# A nanobody against ribonuclease VapC, mutation by mutation

The starting design was a nanobody seated against a mostly helical face of ribonuclease VapC from Pseudomonadota. The structures and binding effects described here are plausible, but all were computed rather than measured.

Target sequence: MIALDSSALIALVQNEPEAQRIAERMAAAAKWLIGYPTELELHMVTAGKSNEAAARQVLHRLIGDAERISFDRVHLTAAQLAFDRFGKGRHPAALNYGDCMAYAVARVANCPLLYKGEDFARTDIRPVL

Starting nanobody: EVQLVESGGGVVQPGGSLRLSCAASGFTYVYDEMYWYRQAAGIERELIAAINYVERADYVDSVKGRFTISRDNSENTMYLQMNSLRAEDTGLYYCARLQPIMFSPSVDEEDNISWGQGTLVTVSS

The predicted pose of the binder on its target:
């Protein structure tokens, strides 16, 4: 079981150097979790790079099988703690709003987070990569 | 533009097995979906198996349990293992690959499918 961050999903869709490794880790995972806030972030970024119709089709094919996680009070608590410890302006990890949403899902589910880049690497979250 | 080449077709007796290959060359995307179609004489091409970028497979009922689609991304190759072959499996087998819509000039998926030339499978006594 893994939680999905938008950074890894964007890298996959953009065919960045990490794309094959990301796809392999997703294939190996029995279950994918994605928070609805992270899904919105992915839609917005994808639509900005292309158009809204393309974004909806990409999201369907890319994460159609993922379990969607509603952002509730327990996630809010985890996201607040993530911001307090690792947030932009507070820590070198510099987690932004979207990062805290993805962090919260992985923390609450007690599973690794699939991400790309250095921000989460400077936190205590378990990586998939 | 991606080029697709099928191989592995041939003549086999009922109950026999064949393994088809589809090699891709040219520019390829990790994020894709690949297909096997077949065409019997005088009939429209039919989808029989699909596999996505995370190797999740789907099949039409007539081949479930007998055919297995797989892919090897390191070799840019897709396979169809066909077991327990029947006379009605005779036909021309095509591989196809859907280019991701984000990288396509059209949102119509039909416009974004690349096709191989086909490989003939004959199941006869």

Numbering runs sequentially along each chain and follows no antibody scheme. In CDR1, Y29, V30 and Y31 lay across target L12, N15, A19, Q20, R61 and L62. In CDR2, Y53 and V54 covered a hydrophobic patch around target M26, while R56 paired with target D65. In CDR3, I101 rested on target A54 and Q57, and M102 and F103 gathered around target V13. Binder E33 and E109 both formed salt bridges with target R61.

Each round mutated the working design, meaning the best variant up to that point.

## Round 1: Y31L

Y31 in CDR1 packed against target L12, R61 and L62 and hydrogen-bonded to the backbone of V58. With Y31L in place, predicted binding was stronger than for the start, and this became the working design.

Leucine kept target L12 and L62 and made a backbone hydrogen bond with R61. Binder E33 settled against that arginine, and framework N73 reached target Q20. A smaller hydrophobic side chain probably let the surrounding residues seat better.

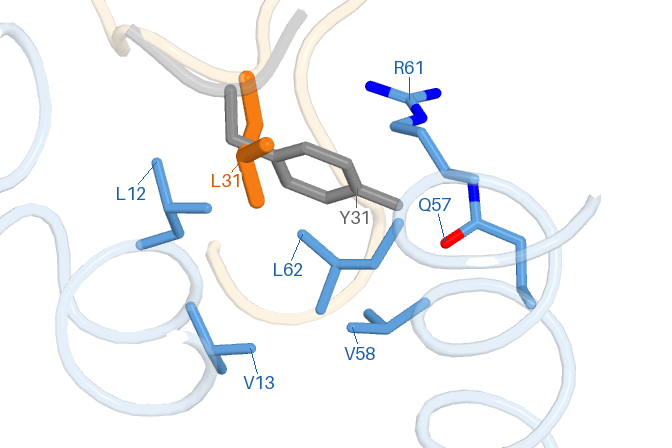
Y31L, with the old side chain gray, the new one orange, and target residues including L12, V58, R61 and L62 blue. In every panel, a dashed line is a polar contact in that particular model; the text counts only contacts that most of the models share.

## Round 2: E109D

E109 in CDR3 had a salt bridge with target R61 and a hydrogen bond to Q57. With E109D applied, binding was predicted to be maintained, and the working design stayed as it was.

The shorter aspartate only grazed target Q57, which gained a backbone hydrogen bond with binder I101. The lost salt bridge seemed dispensable, perhaps because binder E33 still paired with the same arginine.

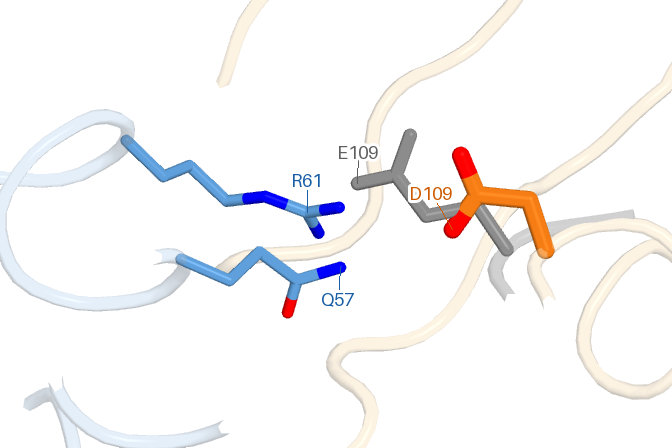
E109D beside target Q57 and R61.

## Round 3: Y29F + Q99N

Y29 in CDR1 lay against target N15, and Q99 in CDR3 just brushed target R61. Y29F + Q99N made predicted binding far weaker, and the pair was dropped.

The nanobody could no longer be placed reliably, leaving no contacts to interpret. Both mutations look conservative, removing a hydroxyl and a methylene respectively, and their effects could not be separated.

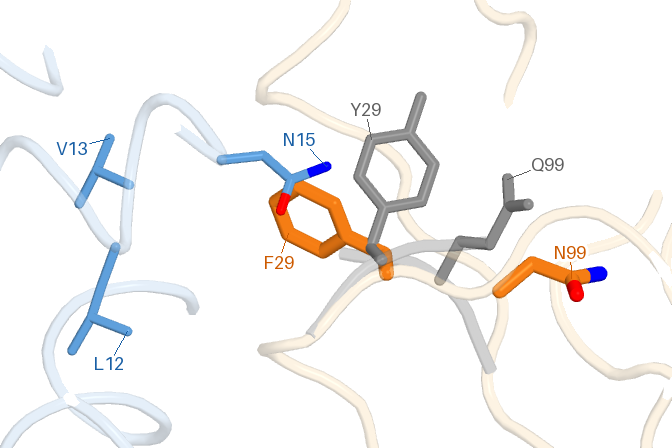
Y29F + Q99N, shown with target L12, V13 and N15.

## Round 4: M102F

M102 in CDR3 sat among target V13, T46, S50 and V58. Against the working design, M102F was computed to be equivalent, so methionine stayed.

Phenylalanine touched the target valines but left T46 and S50. Its broad hydrophobic ring may have made up for the reach of the flexible methionine.

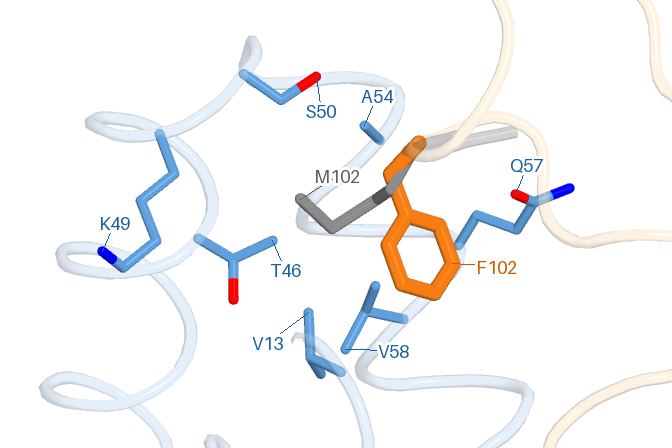
M102F among target V13, T46, S50 and V58.

## Round 5: E33P + M102L

E33 in CDR1 lay along target R61 and paired with its charge, while M102 in CDR3 contacted target V13, T46, S50 and V58. With E33P + M102L in place, modelled binding was weaker than for the working design, and neither was kept.

Proline still touched target R61 but could not form a salt bridge, and leucine traded target V13 for A54. Binder V30 also lost its hold on target N15, A19 and Q20. Proline may have distorted CDR1, though the leucine could share the blame.

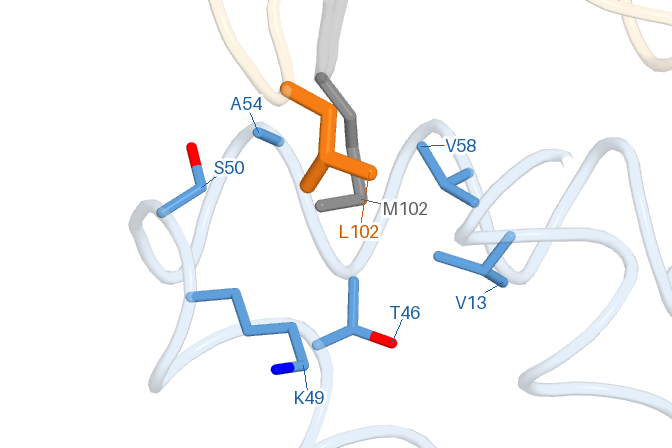
M102L with target V13, T46, S50, A54 and V58.

## Round 6: V30I

V30 in CDR1 rested on target A19 and Q20 and made a backbone hydrogen bond with N15. With V30I applied, binding was expected to hold about level, and valine was retained.

Isoleucine preserved those contacts and extended to target L12 and A23. The site evidently had room for a larger branched side chain, but the added packing brought no clear benefit.

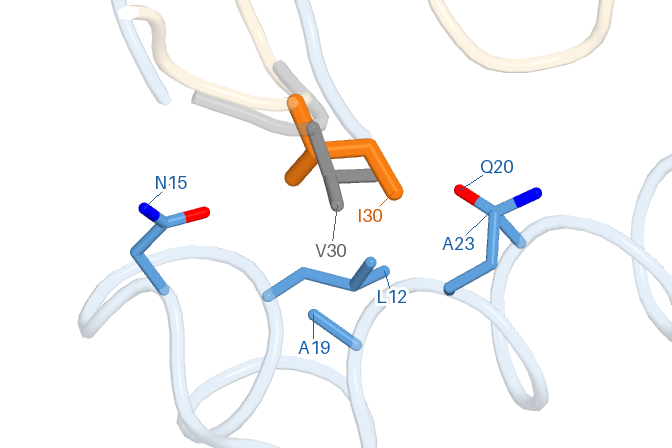
V30I near target L12, N15, A19, Q20 and A23.

## Round 7: V30Q

The same valine, lying by target N15, A19 and Q20, was changed to glutamine. V30Q made computed binding far weaker and was discarded.

No trustworthy bound arrangement emerged. Since valine and isoleucine were both accepted, the likely problem was a polar amide in a spot suited to hydrocarbon, where it would shed water without finding good partners.

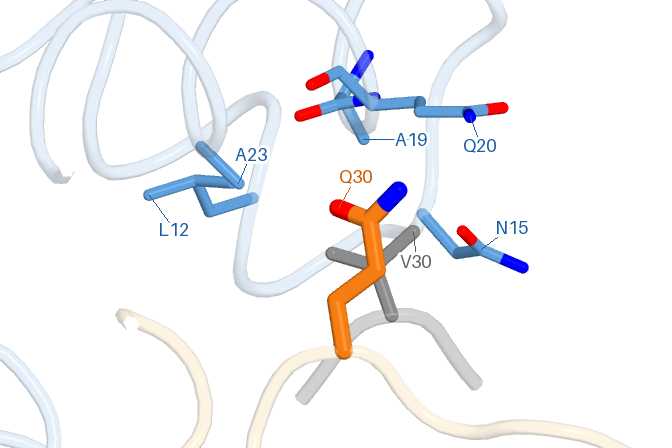
V30Q near target L12, N15, A19, Q20 and A23.

## Round 8: L31S + R56S

L31 in CDR1 packed against target L12 and L62, and R56 in CDR2 formed a salt bridge with target D65. Compared with the working design, L31S + R56S was predicted to bind more weakly and was set aside.

S31 only skimmed target L12, R61 and L62, and S56 made no lasting contact. Hydrophobic packing and a charge pair disappeared together, so either loss, or both, could have been responsible.

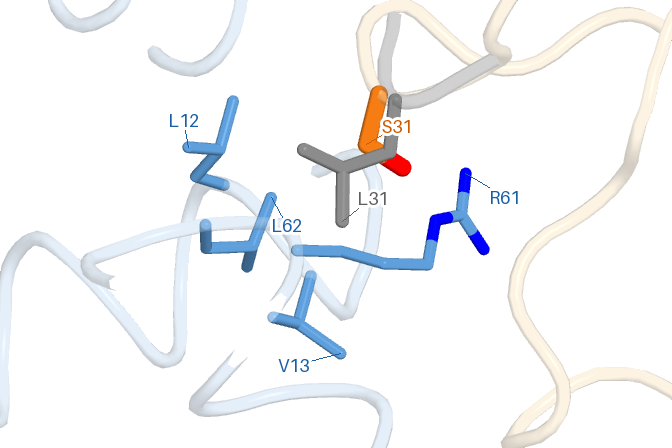
L31S with target L12, V13, R61 and L62.

## Round 9: E55R

E55 in CDR2 had no consistent contact with the target. With E55R in place, predicted binding was stronger than for the working design, and the mutation was carried forward alongside Y31L.

Arginine formed a salt bridge with target E24, although binder N73 lost its hydrogen bond to target Q20. The charge reversal probably helped by replacing an acid near an acidic target residue with a long, complementary side chain.

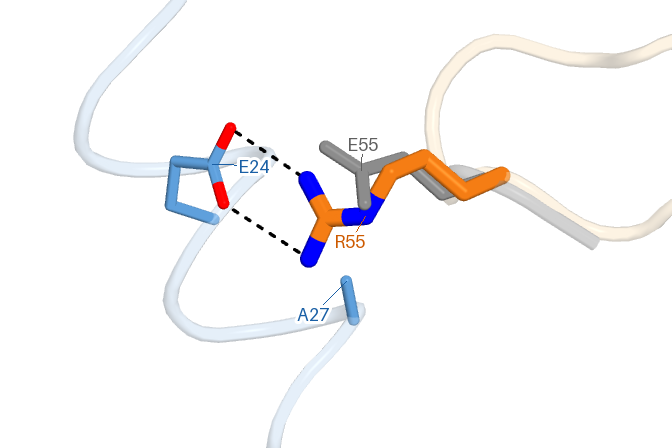
E55R beside target E24 and A27.

## Round 10: P100V + I101S

In CDR3, P100 lightly touched target Q57, V58 and R61, while I101 packed against target A54 and Q57, with a backbone hydrogen bond to the latter. With P100V + I101S applied, modelled binding was enhanced, and both joined the working design.

V100 leaned on target R61, whereas S101 merely brushed target V58. Binder M102 shifted from target V58 toward K49 and gained a backbone hydrogen bond with S50, while binder L31 and L98 lost theirs with target R61. The loop may have found a better fit overall, but neither mutation could be credited alone.

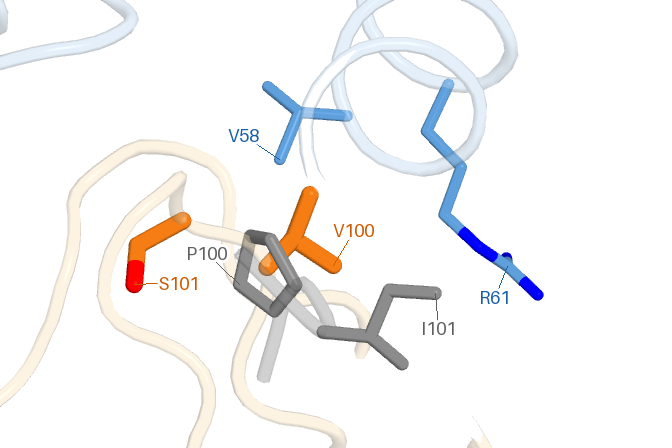
P100V + I101S near target V58 and R61, with the old binder laid onto the new pose.

## Round 11: Y29M + E109R

Y29 in CDR1 contacted target N15, and E109 in CDR3 paired with target R61. Y29M + E109R made predicted binding far weaker, so both were rejected.

The complex was too uncertain to read contacts from. An arginine facing target R61 could be repulsive in a way that the earlier aspartate was not. However, Y29 had also been replaced in round 3, so losing the tyrosine was another credible cause.

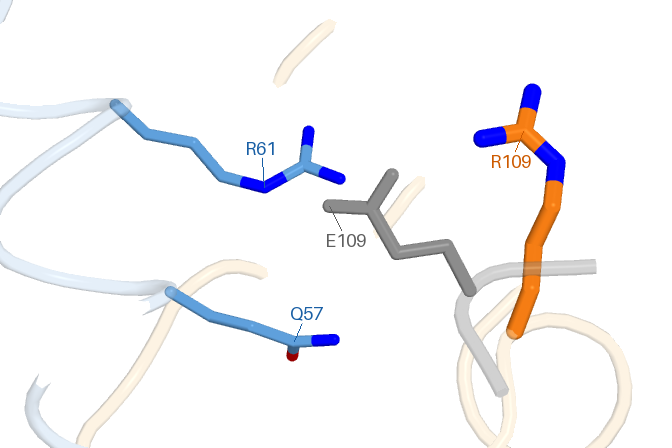
E109R beside target Q57 and R61.

## Round 12: V54L

V54 in CDR2 nestled against target M26, A27 and W32. Set against the working design, V54L gave far weaker computed binding, and valine stayed.

Leucine touched the same residues, but neighbouring binder R55 lost its salt bridge with target E24. The longer side chain may have displaced the loop from a tight site, although the contacts only partly explained so large a drop.

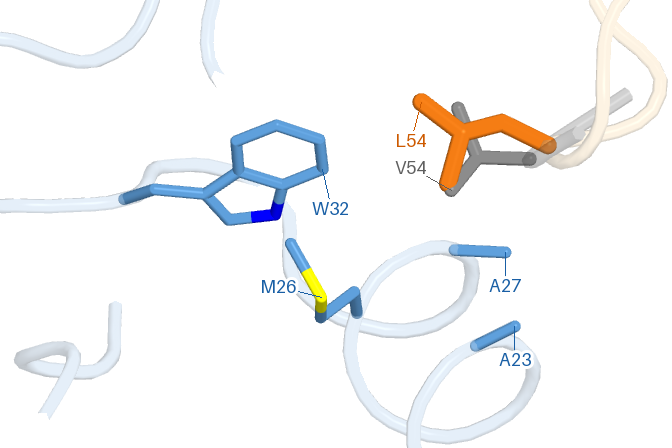
V54L against target A23, M26, A27 and W32.

## Round 13: Y53M

Y53 in CDR2 lay on target A23, M26 and L62 and hydrogen-bonded to the L62 backbone. With Y53M in place, modelled binding was far weaker than for the working design, which kept its tyrosine.

Methionine contacted target Q20 and A23, leaving M26 and L62. Binder V30, V54 and R55 lost their links to target N15, A27 and E24, respectively. Such widespread losses suggested that the tyrosine helped position both CDR1 and CDR2.

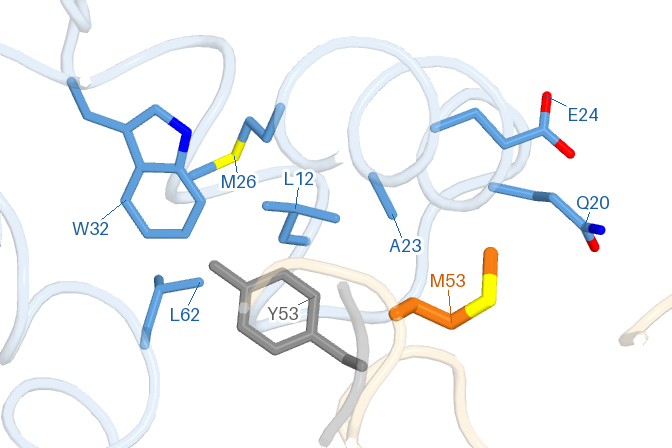
Y53M among target Q20, A23, E24, M26 and L62.

## Round 14: Y53F

Here binder Y53 lost only its hydroxyl, the group bonded to the backbone of target L62. With Y53F applied, predicted binding was maintained, and the working design was unchanged.

Phenylalanine kept the packing against target A23, M26 and L62 without the hydrogen bond. Taken with Y53M, this implied that the aromatic ring mattered much more than the hydroxyl.

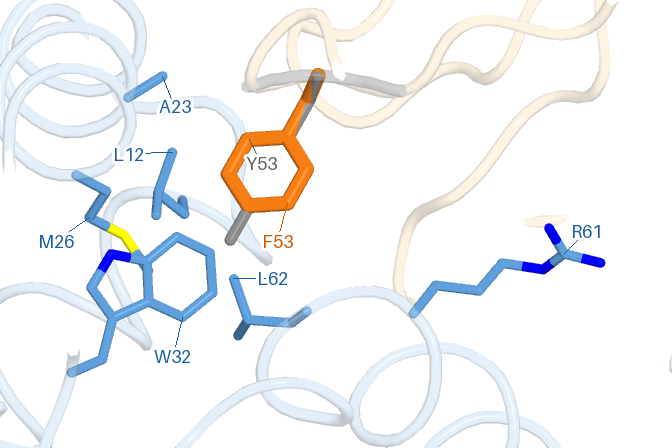
Y53F among target A23, M26, W32 and L62.

## Round 15: E33W

E33 in CDR1 engaged target R61 through both packing and a salt bridge. E33W made computed binding far weaker and was not adopted.

Tryptophan still lay against target R61, but the charge pairing was gone, as it had been with proline. The acid was probably important here, and the bulky indole may have added to the cost.

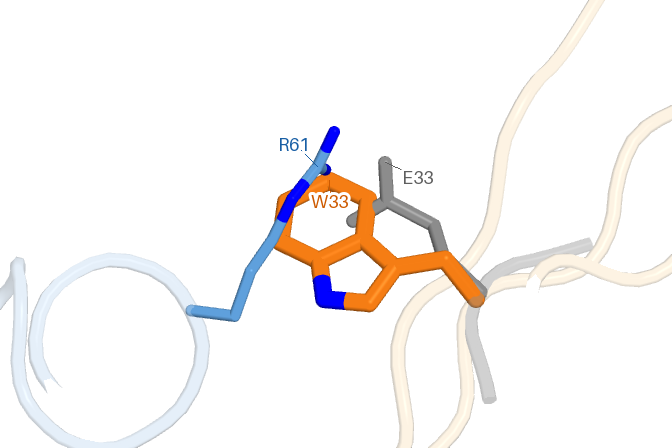
E33W beside target R61.

## Round 16: N52G

N52 in CDR2 made no persistent contact with the target. Relative to the working design, N52G was predicted to bind far more weakly, and asparagine was retained.

Glycine made no steady contact either, but its neighbours moved. Binder Y53 lost target L62 and met Q20, binder V54 slid from target A27 to A23, and binder R55 came close to the like-charged target R61. The asparagine probably supported a loop shape that flexible glycine could not hold.

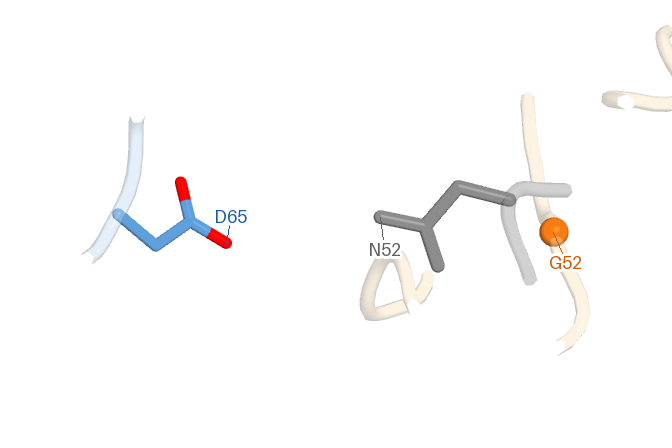
N52G, shown with target D65.

## Y31L + E55R + P100V + I101S together

The best design overall was the one reached in round 10, carrying Y31L + E55R + P100V + I101S. It was predicted to bind far better than the start, and its interface was modelled with confidence.

Final nanobody: EVQLVESGGGVVQPGGSLRLSCAASGFTYVLDEMYWYRQAAGIERELIAAINYVRRADYVDSVKGRFTISRDNSENTMYLQMNSLRAEDTGLYYCARLQVSMFSPSVDEEDNISWGQGTLVTVSS

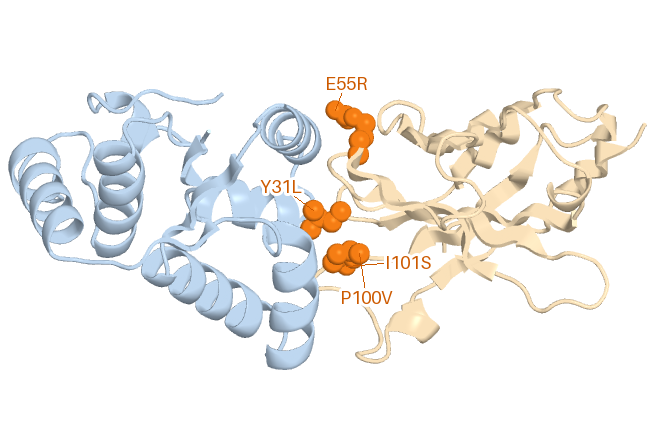
The whole final complex, with the target pale blue, the binder pale orange, and side chains that differ from the start as orange spheres.

## What this target wants from a binder

The predictions favored closely fitted hydrophobic side chains over the target surface around L12, A19, M26, W32 and L62. On the binder, that meant valine or isoleucine at 30, leucine at 31, tyrosine or phenylalanine at 53, and compact valine at 54. In CDR3, V100 and S101 were favored as a pair, and position 102 accepted methionine or phenylalanine against target V13.

Around that core, they favored complementary charges, most clearly binder E33 against target R61 and binder R55 against target E24. Binder R56 paired with target D65, though its contribution was never isolated, and either acid served at binder position 109.

The binder changes to avoid were a polar amide at 30, extra length at 54, loss of the ring at 53, replacement of the acid at 33, and glycine at 52, where asparagine appeared to shape the loop from behind the interface. Replacing Y29, shrinking L31 to serine and placing a positive charge at 109 also looked risky, although that evidence came only from paired mutations.